# Designing an antibody against a bacterial HicB-like antitoxin

Our target, a bacterial HicB-like antitoxin domain-containing protein: MREVIIYHGEDSYWIAECPSLPGCISQGKTKEEAIQNAKEAISCYIHALEEDHLSVPSERFDAMVVAV

Our starting Fv, with heavy (HC) and light (LC) chains each numbered sequentially: VH: QVQLQQPGAELVKPGASVKLSCKASGYTFTSHIIHWVKQRPGRGLEWIGRIYAPEDTTAYNEKFKSKATLQVDKPSSTAYMQLSSLTSEDSAVYYCARLGYPPLATEEYWGQGTTLTVSS VL: QAVVTQESALTTSPGETVTLTCRSSTGEITYYQYANWVQEKPDHLFTGLIGGTTNRMPGVPARFSGSLIGDKAALTITGGQTEDEAIYFCALDDFMGWVFGGGTKLTVL

In silico complex, binder last:
Amino acid sequence: MREVIIYHGEDSYWIAECPSLPGCISQGKTKEEAIQNAKEAISCYIHALEEDHLSVPSERFDAMVVAV
Amino acid sequence: QVQLQQPGAELVKPGASVKLSCKASGYTFTSHIIHWVKQRPGRGLEWIGRIYAPEDTTAYNEKFKSKATLQVDKPSSTAYMQLSSLTSEDSAVYYCARLGYPPLATEEYWGQGTTLTVSS
Amino acid sequence: QAVVTQESALTTSPGETVTLTCRSSTGEITYYQYANWVQEKPDHLFTGLIGGTTNRMPGVPARFSGSLIGDKAALTITGGQTEDEAIYFCALDDFMGWVFGGGTKLTVL
């Protein structure tokens, strides 16, 4: 299970980022599409690392939203 | 040894449909995405779509949405692309590929391609 | 849908550095788009070189590097070799789909 941050991108697209997997970014025309694409990207990211016998970054559940 | 095996050629008549196969071996088929790509001389490469084998979810290039249908058969580790209502514009080489996941520089694997000829 | 534009042909010499570019019709390549570089040699032999704009794939020689230069993605071959003569495709992945460029024919003389 991985945390995903969802926010508006440019041109009415939604961005989904997985903070615990560096560079694992997806998007979609809707929030739901962005989430589904992120789910697929996270799964493929992890399996690719495992197939290459590389360490998979652990999830820390420490994402926060703060006002600055 | 990741391999994606495709038939070398298909000859079909205009108006027919064809189902192109892509047999995967050497990796866990049910953990990855298979992409399909069209190549015509002088037209470069065109991305047709992808299928996420674990859930059978698909995404298509809008240009091909009414032309192509992607499927997988998990027990045989085989991806399929059906092309409908064939015309001469569908004559091309078609590849299946396990493309890289952008944040990772994982190895890409391409089939050798199937040459589809649509001839009256 | 975006159009991806590449040089149609470039010529270099062994030992020279050459840079291939990749531009999107939508403008700047953003952080949620990745450029990928694929080499095609005779008999439809495709080899992935660069994923995620900058990440060299396993087994790819160190002379190949990916970067952003201005609003374009770039593939740089530092010290090109005769076997680098090939067609090089750029593909932009925005996580909804891939868009390929027309390919650059690199000649090494």
């Amino acid at each position: 299970m991985r945390e995903v941050i969802i926010y508006h991108g440019e041109d009415s697209y939604w961005i989904a980022e997985c903070p615990s997997l560096p560079g694992c970014i997806s998007q979609g025309k809707t929030k739901e599409e962005a989430i589904q694409n992120a789910k697929e990207a996270i799964s493929c990211y992890i399996h690719a690392l495992e197939e290459d016998h590389l360490s998979v970054p652990s999830e820390r559940f420490d994402a926060m939203v703060v006002a600055v | 040894q990741v391999q994606l095996q495709q038939p070398g050629a298909e000859l079909v008549k205009p108006g027919a449909s064809v189902k192109l196969s892509c047999k995967a071996s050497g990796y866990t088929f049910t953990s990855h995405i298979i992409h399909w790509v069209k190549q015509r001389p002088g037209r470069g490469l065109e991305w047709i779509g992808r299928i996420y084998a674990p859930e059978d979810t698909t995404a298509y290039n809008e240009k091909f949405k009414s032309k192509a249908t992607l499927q997988v058969d998990k027990p045989s580790s085989t991806a399929y692309m059906q092309l409908s209502s064939l015309t001469s514009e569908d004559s091309a080489v078609y590849y299946c590929a396990r493309l890289g996941y952008p944040p990772l520089a994982t190895e890409e694997y391409w089939g050798q391609g199937t040459t589809l000829t649509v001839s009256s | 849908q975006a159009v991806v534009t590449q040089e149609s042909a470039l010529t270099t010499s062994p030992g020279e550095t050459v840079t291939l570019t990749c531009r999107s019709s939508t403008g700047e390549i953003t952080y949620y788009q990745y450029a990928n570089w694929v080499q095609e040699k005779p008999d439809h032999l495709f080899t992935g070189l660069i994923g995620g704009t900058t990440n060299r794939m396993p087994g790819v020689p160190a002379r190949f590097s990916g970067s952003l230069i201005g609003d374009k993605a770039a593939l740089t071959i530092t010290g090109g070799q005769t076997e680098d003569e090939a067609i090089y495709f750029c593909a932009l992945d925005d996580f909804m789909g891939w868009v390929f460029g027309g390919g650059t024919k690199l000649t090494v003389l």

Every structure and binding change here comes from computer prediction, with nothing measured at the bench.

## 1. HC Y101→F and LC T30→A

We begin with HC Y101, in CDR-H3, which rests on the target's C44, and LC T30, which grazes target E10. My guess, going by the prediction, is that these substitutions leave binding unchanged.

HC F101 lies against target A41, C44 and Y45, while LC A30 makes no lasting contact. Neither hydroxyl seems essential, and we keep the starting design.

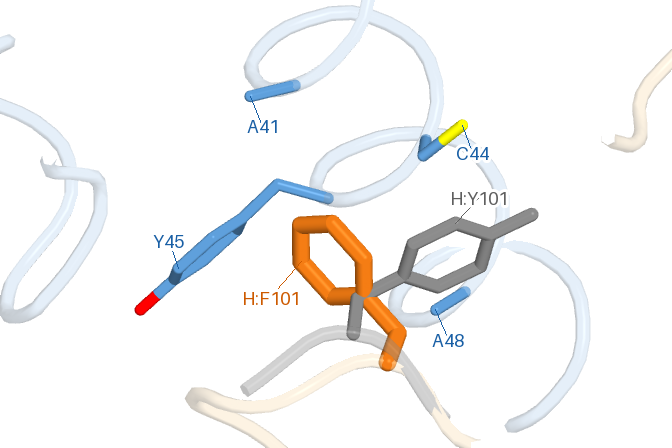
HC Y101→F beside target A41, C44, Y45 and A48, with the old side chain gray, the new one orange and the target blue. Throughout, dashed lines are the polar contacts of just the one model drawn; a bond that most other predictions lack is treated as absent in the text.

## 2. HC I33→T, LC Y31→M and LC Y34→F

HC I33 leans on target C44. In CDR-L1, LC Y31 hydrogen-bonds to target Y7 and touches I25, while LC Y34 bonds to the G23 backbone. Relative to the running best, the predicted interaction is neither stronger nor weaker.

Both tyrosine bonds disappear, but LC Y32 takes over at target Y7 and I25, and HC T33 replaces HC T57 in bonding to E40. Perhaps the trades cancel. We keep none.

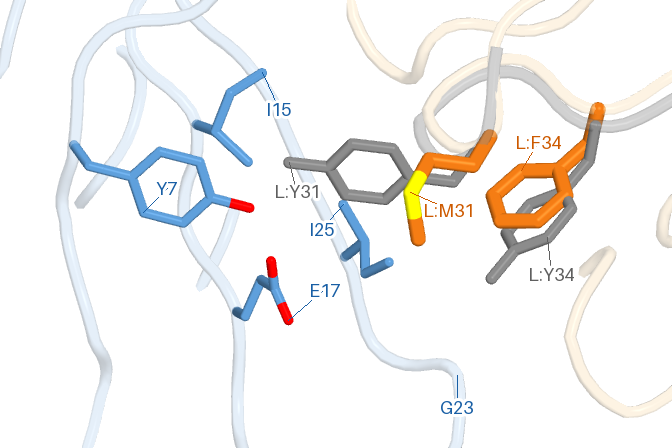
LC Y31→M and LC Y34→F near target Y7, G23 and I25.

## 3. HC S31→E, LC Y32→G and LC D94→P

HC S31 touches target H47. LC Y32 bonds to target E10 and covers I15 and Q27, and LC D94 bonds to Q27 through its backbone. For this mutant, we'd expect weaker binding than the running best's.

No reliable pose emerges. Glycine removes a whole ring and proline constrains the backbone, but we can't single out a cause.

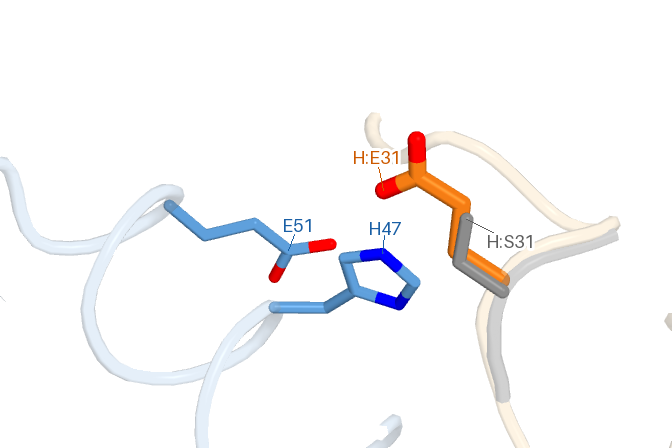
HC S31→E near target H47 and E51.

## 4. HC E108→S

HC E108, in CDR-H3, has no regular partner on the target. With serine here, the interface is predicted to bind worse.

The pose becomes uncertain, which direct contacts don't explain. The glutamate might help shape its loop.

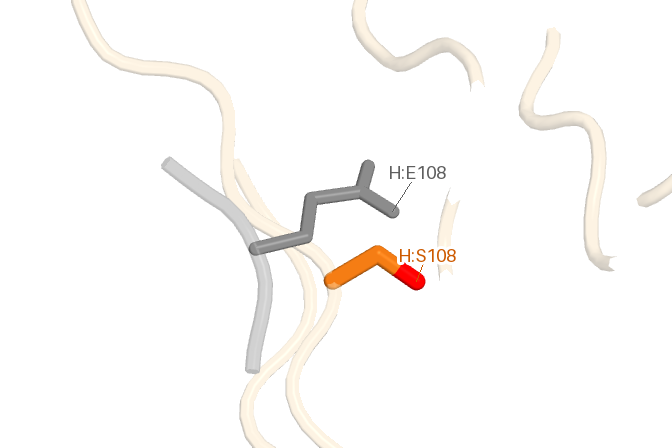
HC E108→S, with no target residue near enough to draw.

## 5. HC Y101→F

Now we change only HC Y101, the ring on target C44. Under this substitution, the modelled interface becomes neither stronger nor weaker.

Phenylalanine again meets target A41, C44 and Y45, suggesting that the hydroxyl is dispensable. The running best keeps its tyrosine.

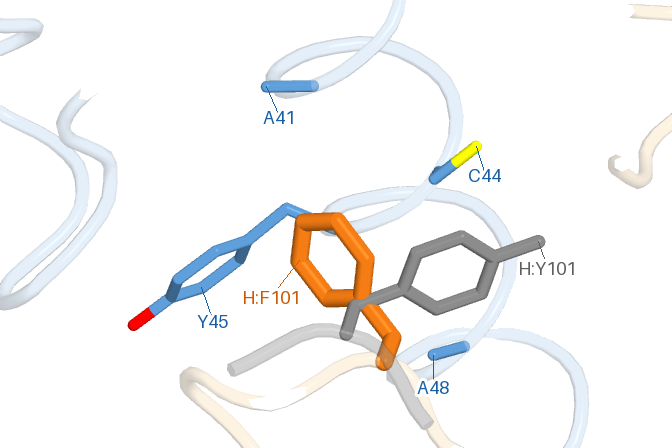
HC Y101→F among target A41, C44, Y45 and A48.

## 6. HC T28→Y, HC H32→K and HC Y52→K

HC T28 has no stable contact, and HC H32 bonds to target E51. HC Y52, in CDR-H2, lies over target E40 and C44 and bonds to S43. This mutant gives a loss of predicted affinity.

Its placement is unreliable. Lysines might seem suited to nearby glutamates, but they may be poor replacements for fitted rings.

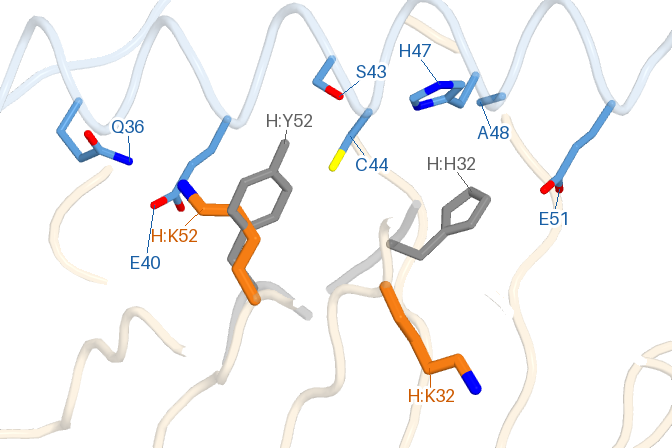
HC Y52→K and HC H32→K, laid onto the earlier pose, near target E40, S43, C44, H47 and E51.

## 7. HC R50→F and LC D94→S

HC R50 hydrogen-bonds to target N37, and LC D94 has its backbone bond to Q27. My guess from the modelling is that this pair weakens binding.

We get no trustworthy pose. Serine could keep a backbone bond, whereas phenylalanine cannot replace arginine's, so I suspect the heavy-chain substitution.

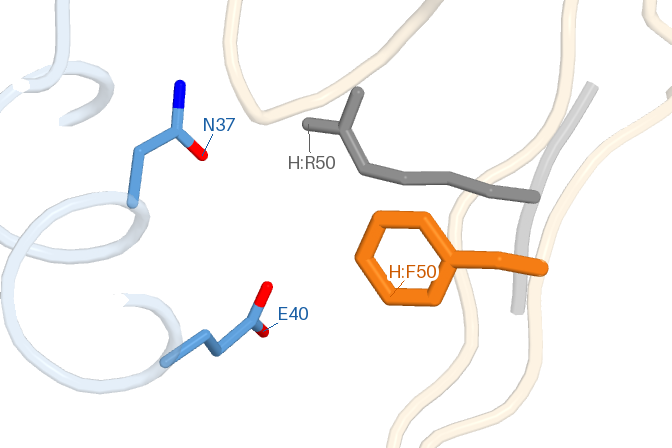
HC R50→F beside target N37 and E40.

## 8. HC E55→L

HC E55, in CDR-H2, bonds to target Q36 and forms a salt bridge with K39. Relative to the running best, leucine makes the predicted interaction stronger.

HC L55 settles against target K39 and E40. HC Y52 gains packing on S43 and a bond to H47, although HC R98 loses its salt bridge to E51. Why might this help? Lysine and glutamate have greasy stems that leucine can cover, and we've removed a negative charge near target E40. This becomes the running best.

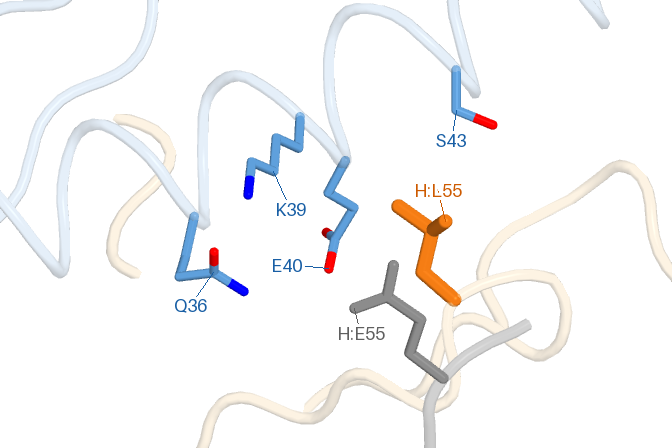
HC E55→L beside target Q36, K39, E40 and S43.

## 9. HC L55→H

We stay with HC L55, on target K39 and E40. For the histidine mutant, we'd expect much weaker binding than the running best's.

The pose is no longer dependable. A flat, polar ring probably covers those stems less well, so leucine stays.

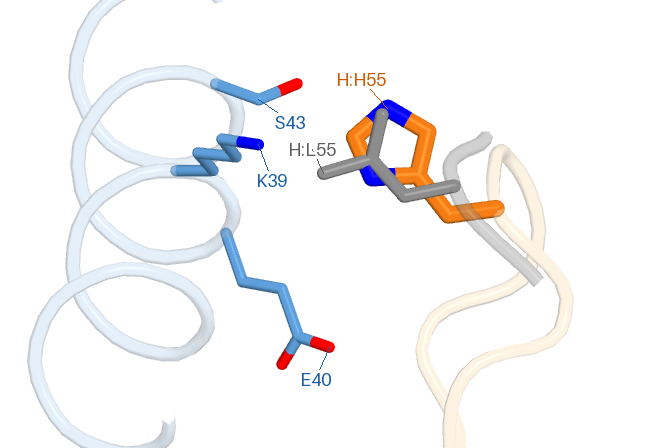
HC L55→H near target K39, E40 and S43.

## 10. HC R50→N

In the running best, HC R50 bonds to target N37 and both touches and salt-bridges E40. With asparagine, the interface is computed to bind far worse.

No convincing pose appears. Asparagine can hydrogen-bond, but it lacks the reach and charge this site seems to need.

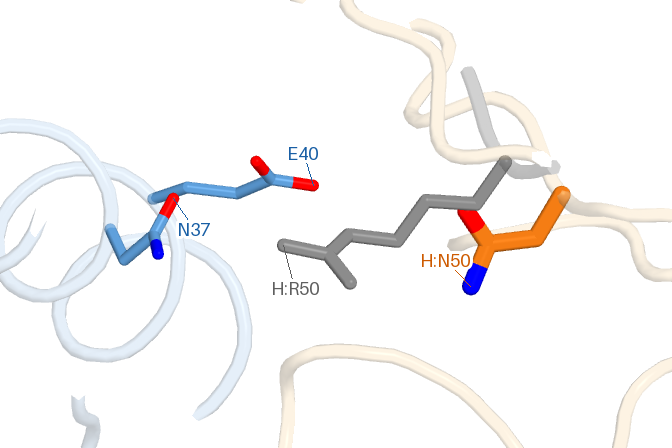
HC R50→N near target N37 and E40.

## 11. HC S31→Y and HC Y101→F

HC S31, in CDR-H1, touches target H47. HC Y101 now bonds to the target's A41 backbone and rests on C44 and Y45. Under these substitutions, the predicted interface becomes much stronger.

HC Y31 spans target H47 and E51, HC F101 covers A41, C44 and Y45, and HC T57 picks up Q36. It's tempting to credit the new tyrosine's larger surface, since phenylalanine alone made no difference, but that test preceded HC L55. Both enter the running best.

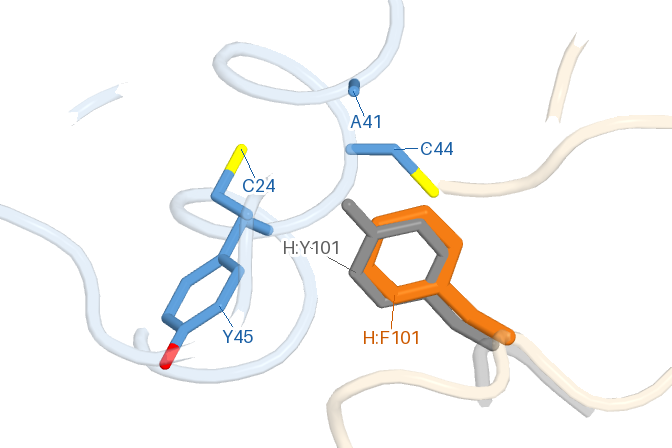
HC Y101→F beside target C24, A41, C44 and Y45.

## 12. HC L55→S and HC L104→I

HC L55 covers target K39 and E40, while HC L104, in CDR-H3, sits on Y45 and L49. Here we get a large loss of predicted affinity.

Isoleucine keeps both partners, but serine loses hold of the target, and HC R50 loses its bond to N37. That points toward the missing leucine at HC 55, without isolating it.

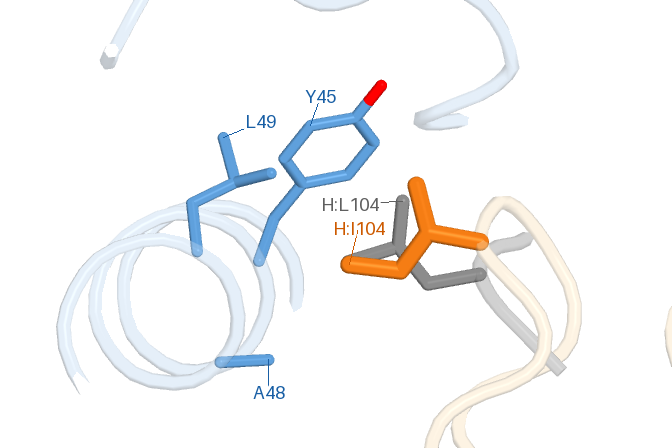
HC L104→I beside target Y45, A48 and L49.

## 13. HC Y31→V, HC I33→R and HC L104→K

HC Y31 touches target H47 and E51, HC I33 touches E40 and C44, and HC L104 touches Y45 and L49. My guess, following the prediction, is that this combination greatly weakens binding.

Valine reaches only target H47, and HC H32 stops packing against E51. Arginine adds a salt bridge to E40, and lysine lies on Y45, A48 and L49. The lost ring, or a charge on that hydrophobic patch, could outweigh the new bridge.

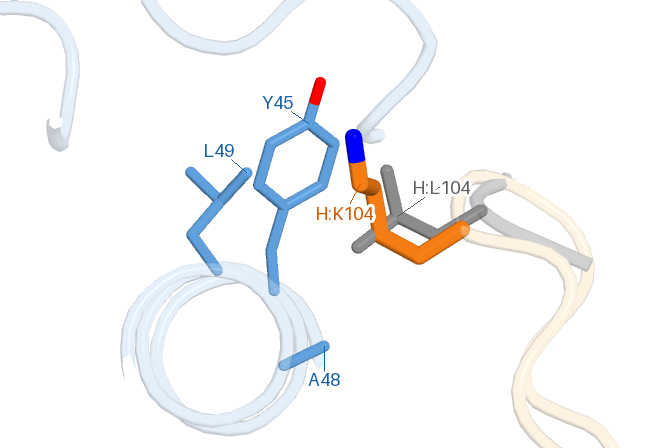
HC L104→K against target Y45, A48 and L49.

## 14. HC R50→A and LC Y31→L

HC R50 holds target N37 and E40, while LC Y31 engages Y7 and I25. Relative to the running best, the modelled interaction is far weaker.

Neither replacement keeps a lasting contact, and HC L55, HC T57 and HC P103 each lose a partner. LC Y31 was replaceable in mutant 2, so the arginine is my likelier explanation.

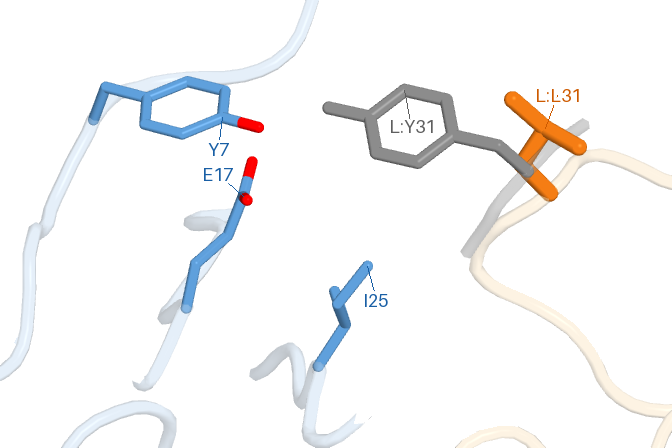
LC Y31→L near target Y7, E17 and I25.

## 15. HC P103→L

HC P103, in CDR-H3, nestles against target G23 and Y45. For the leucine mutant, we'd expect weaker binding than the running best's.

Leucine retains only G23, and LC Y34 loses its bond to that residue's backbone. Proline's compact, rigid ring probably fits better.

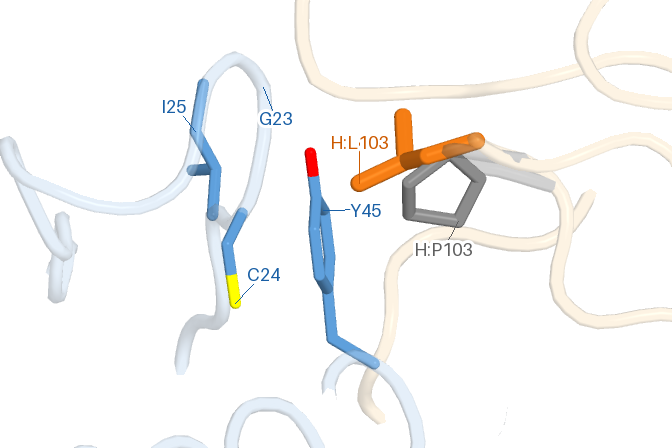
HC P103→L near target G23, C24, I25 and Y45.

## 16. HC I33→E and HC F101→V

HC I33 lies on target E40 and C44, and HC F101 on A41, C44 and Y45. This mutant's interface is predicted to bind far worse.

The antibody adopts a different pose, with glutamate disengaged and valine touching only Y45. Repulsion from target E40 and loss of the ring are both plausible causes.

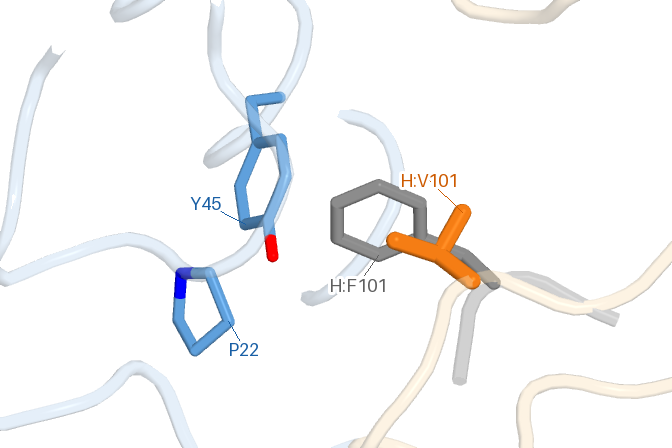
HC F101→V near target P22 and Y45, with the old binder laid onto the new pose.

## 17. HC Y52→F

HC Y52 covers target E40, S43 and C44, bonding to S43, H47 and the C44 backbone. Under this substitution, the computed interface becomes weaker.

The packing survives, but the hydrogen bonds vanish. Unlike the hydroxyl at HC 101, this one appears to earn its place.

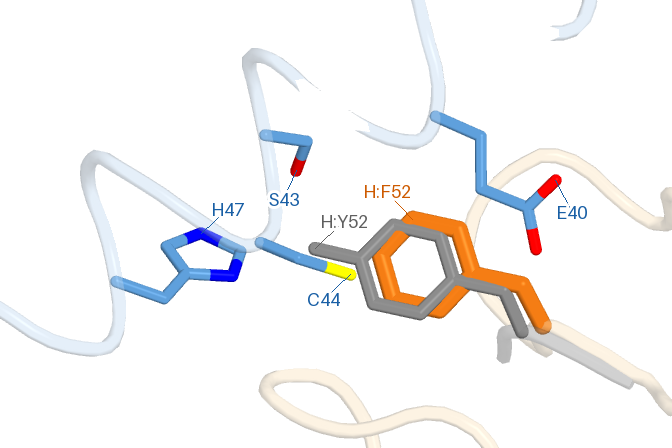
HC Y52→F beside target E40, S43, C44 and H47.

## 18. HC I33→Q, HC A105→D and LC Y34→F

HC I33 rests on target E40 and C44, HC A105 has no regular partner, and LC Y34 bonds to the G23 backbone. This mutant gives a gain in predicted affinity.

HC Q33 hydrogen-bonds to target E40, HC D105 brushes A48, and LC F34 loses contact. HC T57 and HC F101 now pack on E40 in place of HC R50, HC F101 leaves Y45, and HC L104 adds A48. A neutral donor plausibly suits E40, but we can't separate the substitutions. All three carry forward.

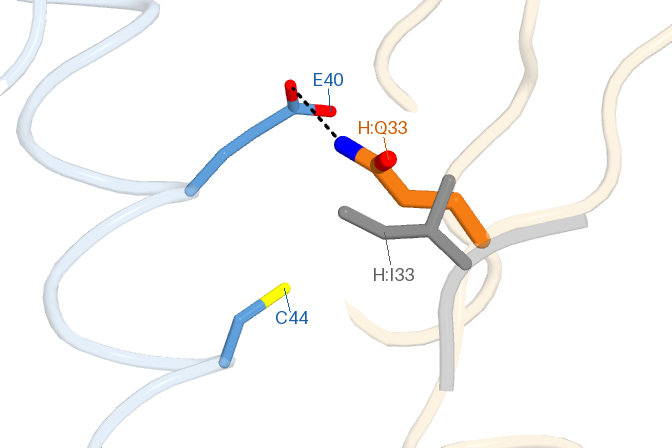
HC I33→Q beside target E40 and C44.

## What this target wants

Mutant 18 is our best overall, predicted to bind far better than the start, in a confident pose. It carries HC S31→Y, HC I33→Q, HC E55→L, HC Y101→F, HC A105→D and LC Y34→F.

Its sequence: VH: QVQLQQPGAELVKPGASVKLSCKASGYTFTYHQIHWVKQRPGRGLEWIGRIYAPLDTTAYNEKFKSKATLQVDKPSSTAYMQLSSLTSEDSAVYYCARLGFPPLDTEEYWGQGTTLTVSS VL: QAVVTQESALTTSPGETVTLTCRSSTGEITYYQFANWVQEKPDHLFTGLIGGTTNRMPGVPARFSGSLIGDKAALTITGGQTEDEAIYFCALDDFMGWVFGGGTKLTVL

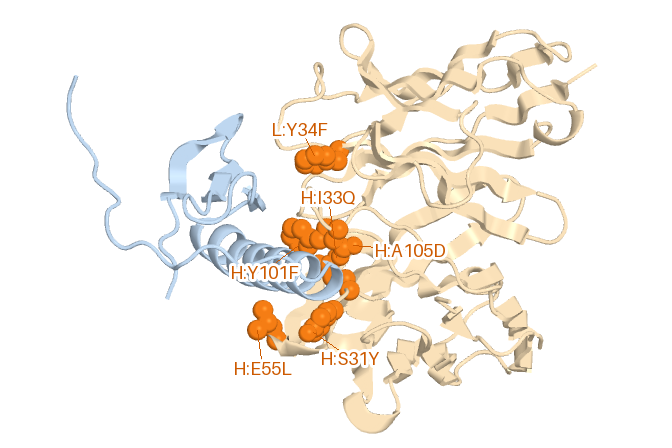
The final complex, with the target pale blue, the binder pale orange and the changed side chains as orange spheres.

The predictions favor a heavy chain fitted along the target's helix from Q36 to E51. Around target E40, they favor arginine at HC 50 for reach and charge, leucine at HC 55 to cover K39 and E40, and tentatively glutamine at HC 33. Tyrosine at HC 52 bonds to target S43 and H47, while tyrosine at HC 31 and histidine at HC 32 engage the helix's end around E51.

For the target's more hydrophobic patch, from A41 to L49, they favor an aromatic ring at HC 101, proline at HC 103 and an aliphatic side chain at HC 104. LC Y31, LC Y32, LC F95 and LC M96 cover the target's strands, though their individual needs are less well tested.

The predictions argue against replacing HC R50 or HC P103, removing the HC Y52 hydroxyl, or putting a polar residue at HC 55. Less certainly, they discourage charges at HC 33 and HC 104. And mind HC E108, which seems to matter without any steady hold on the target.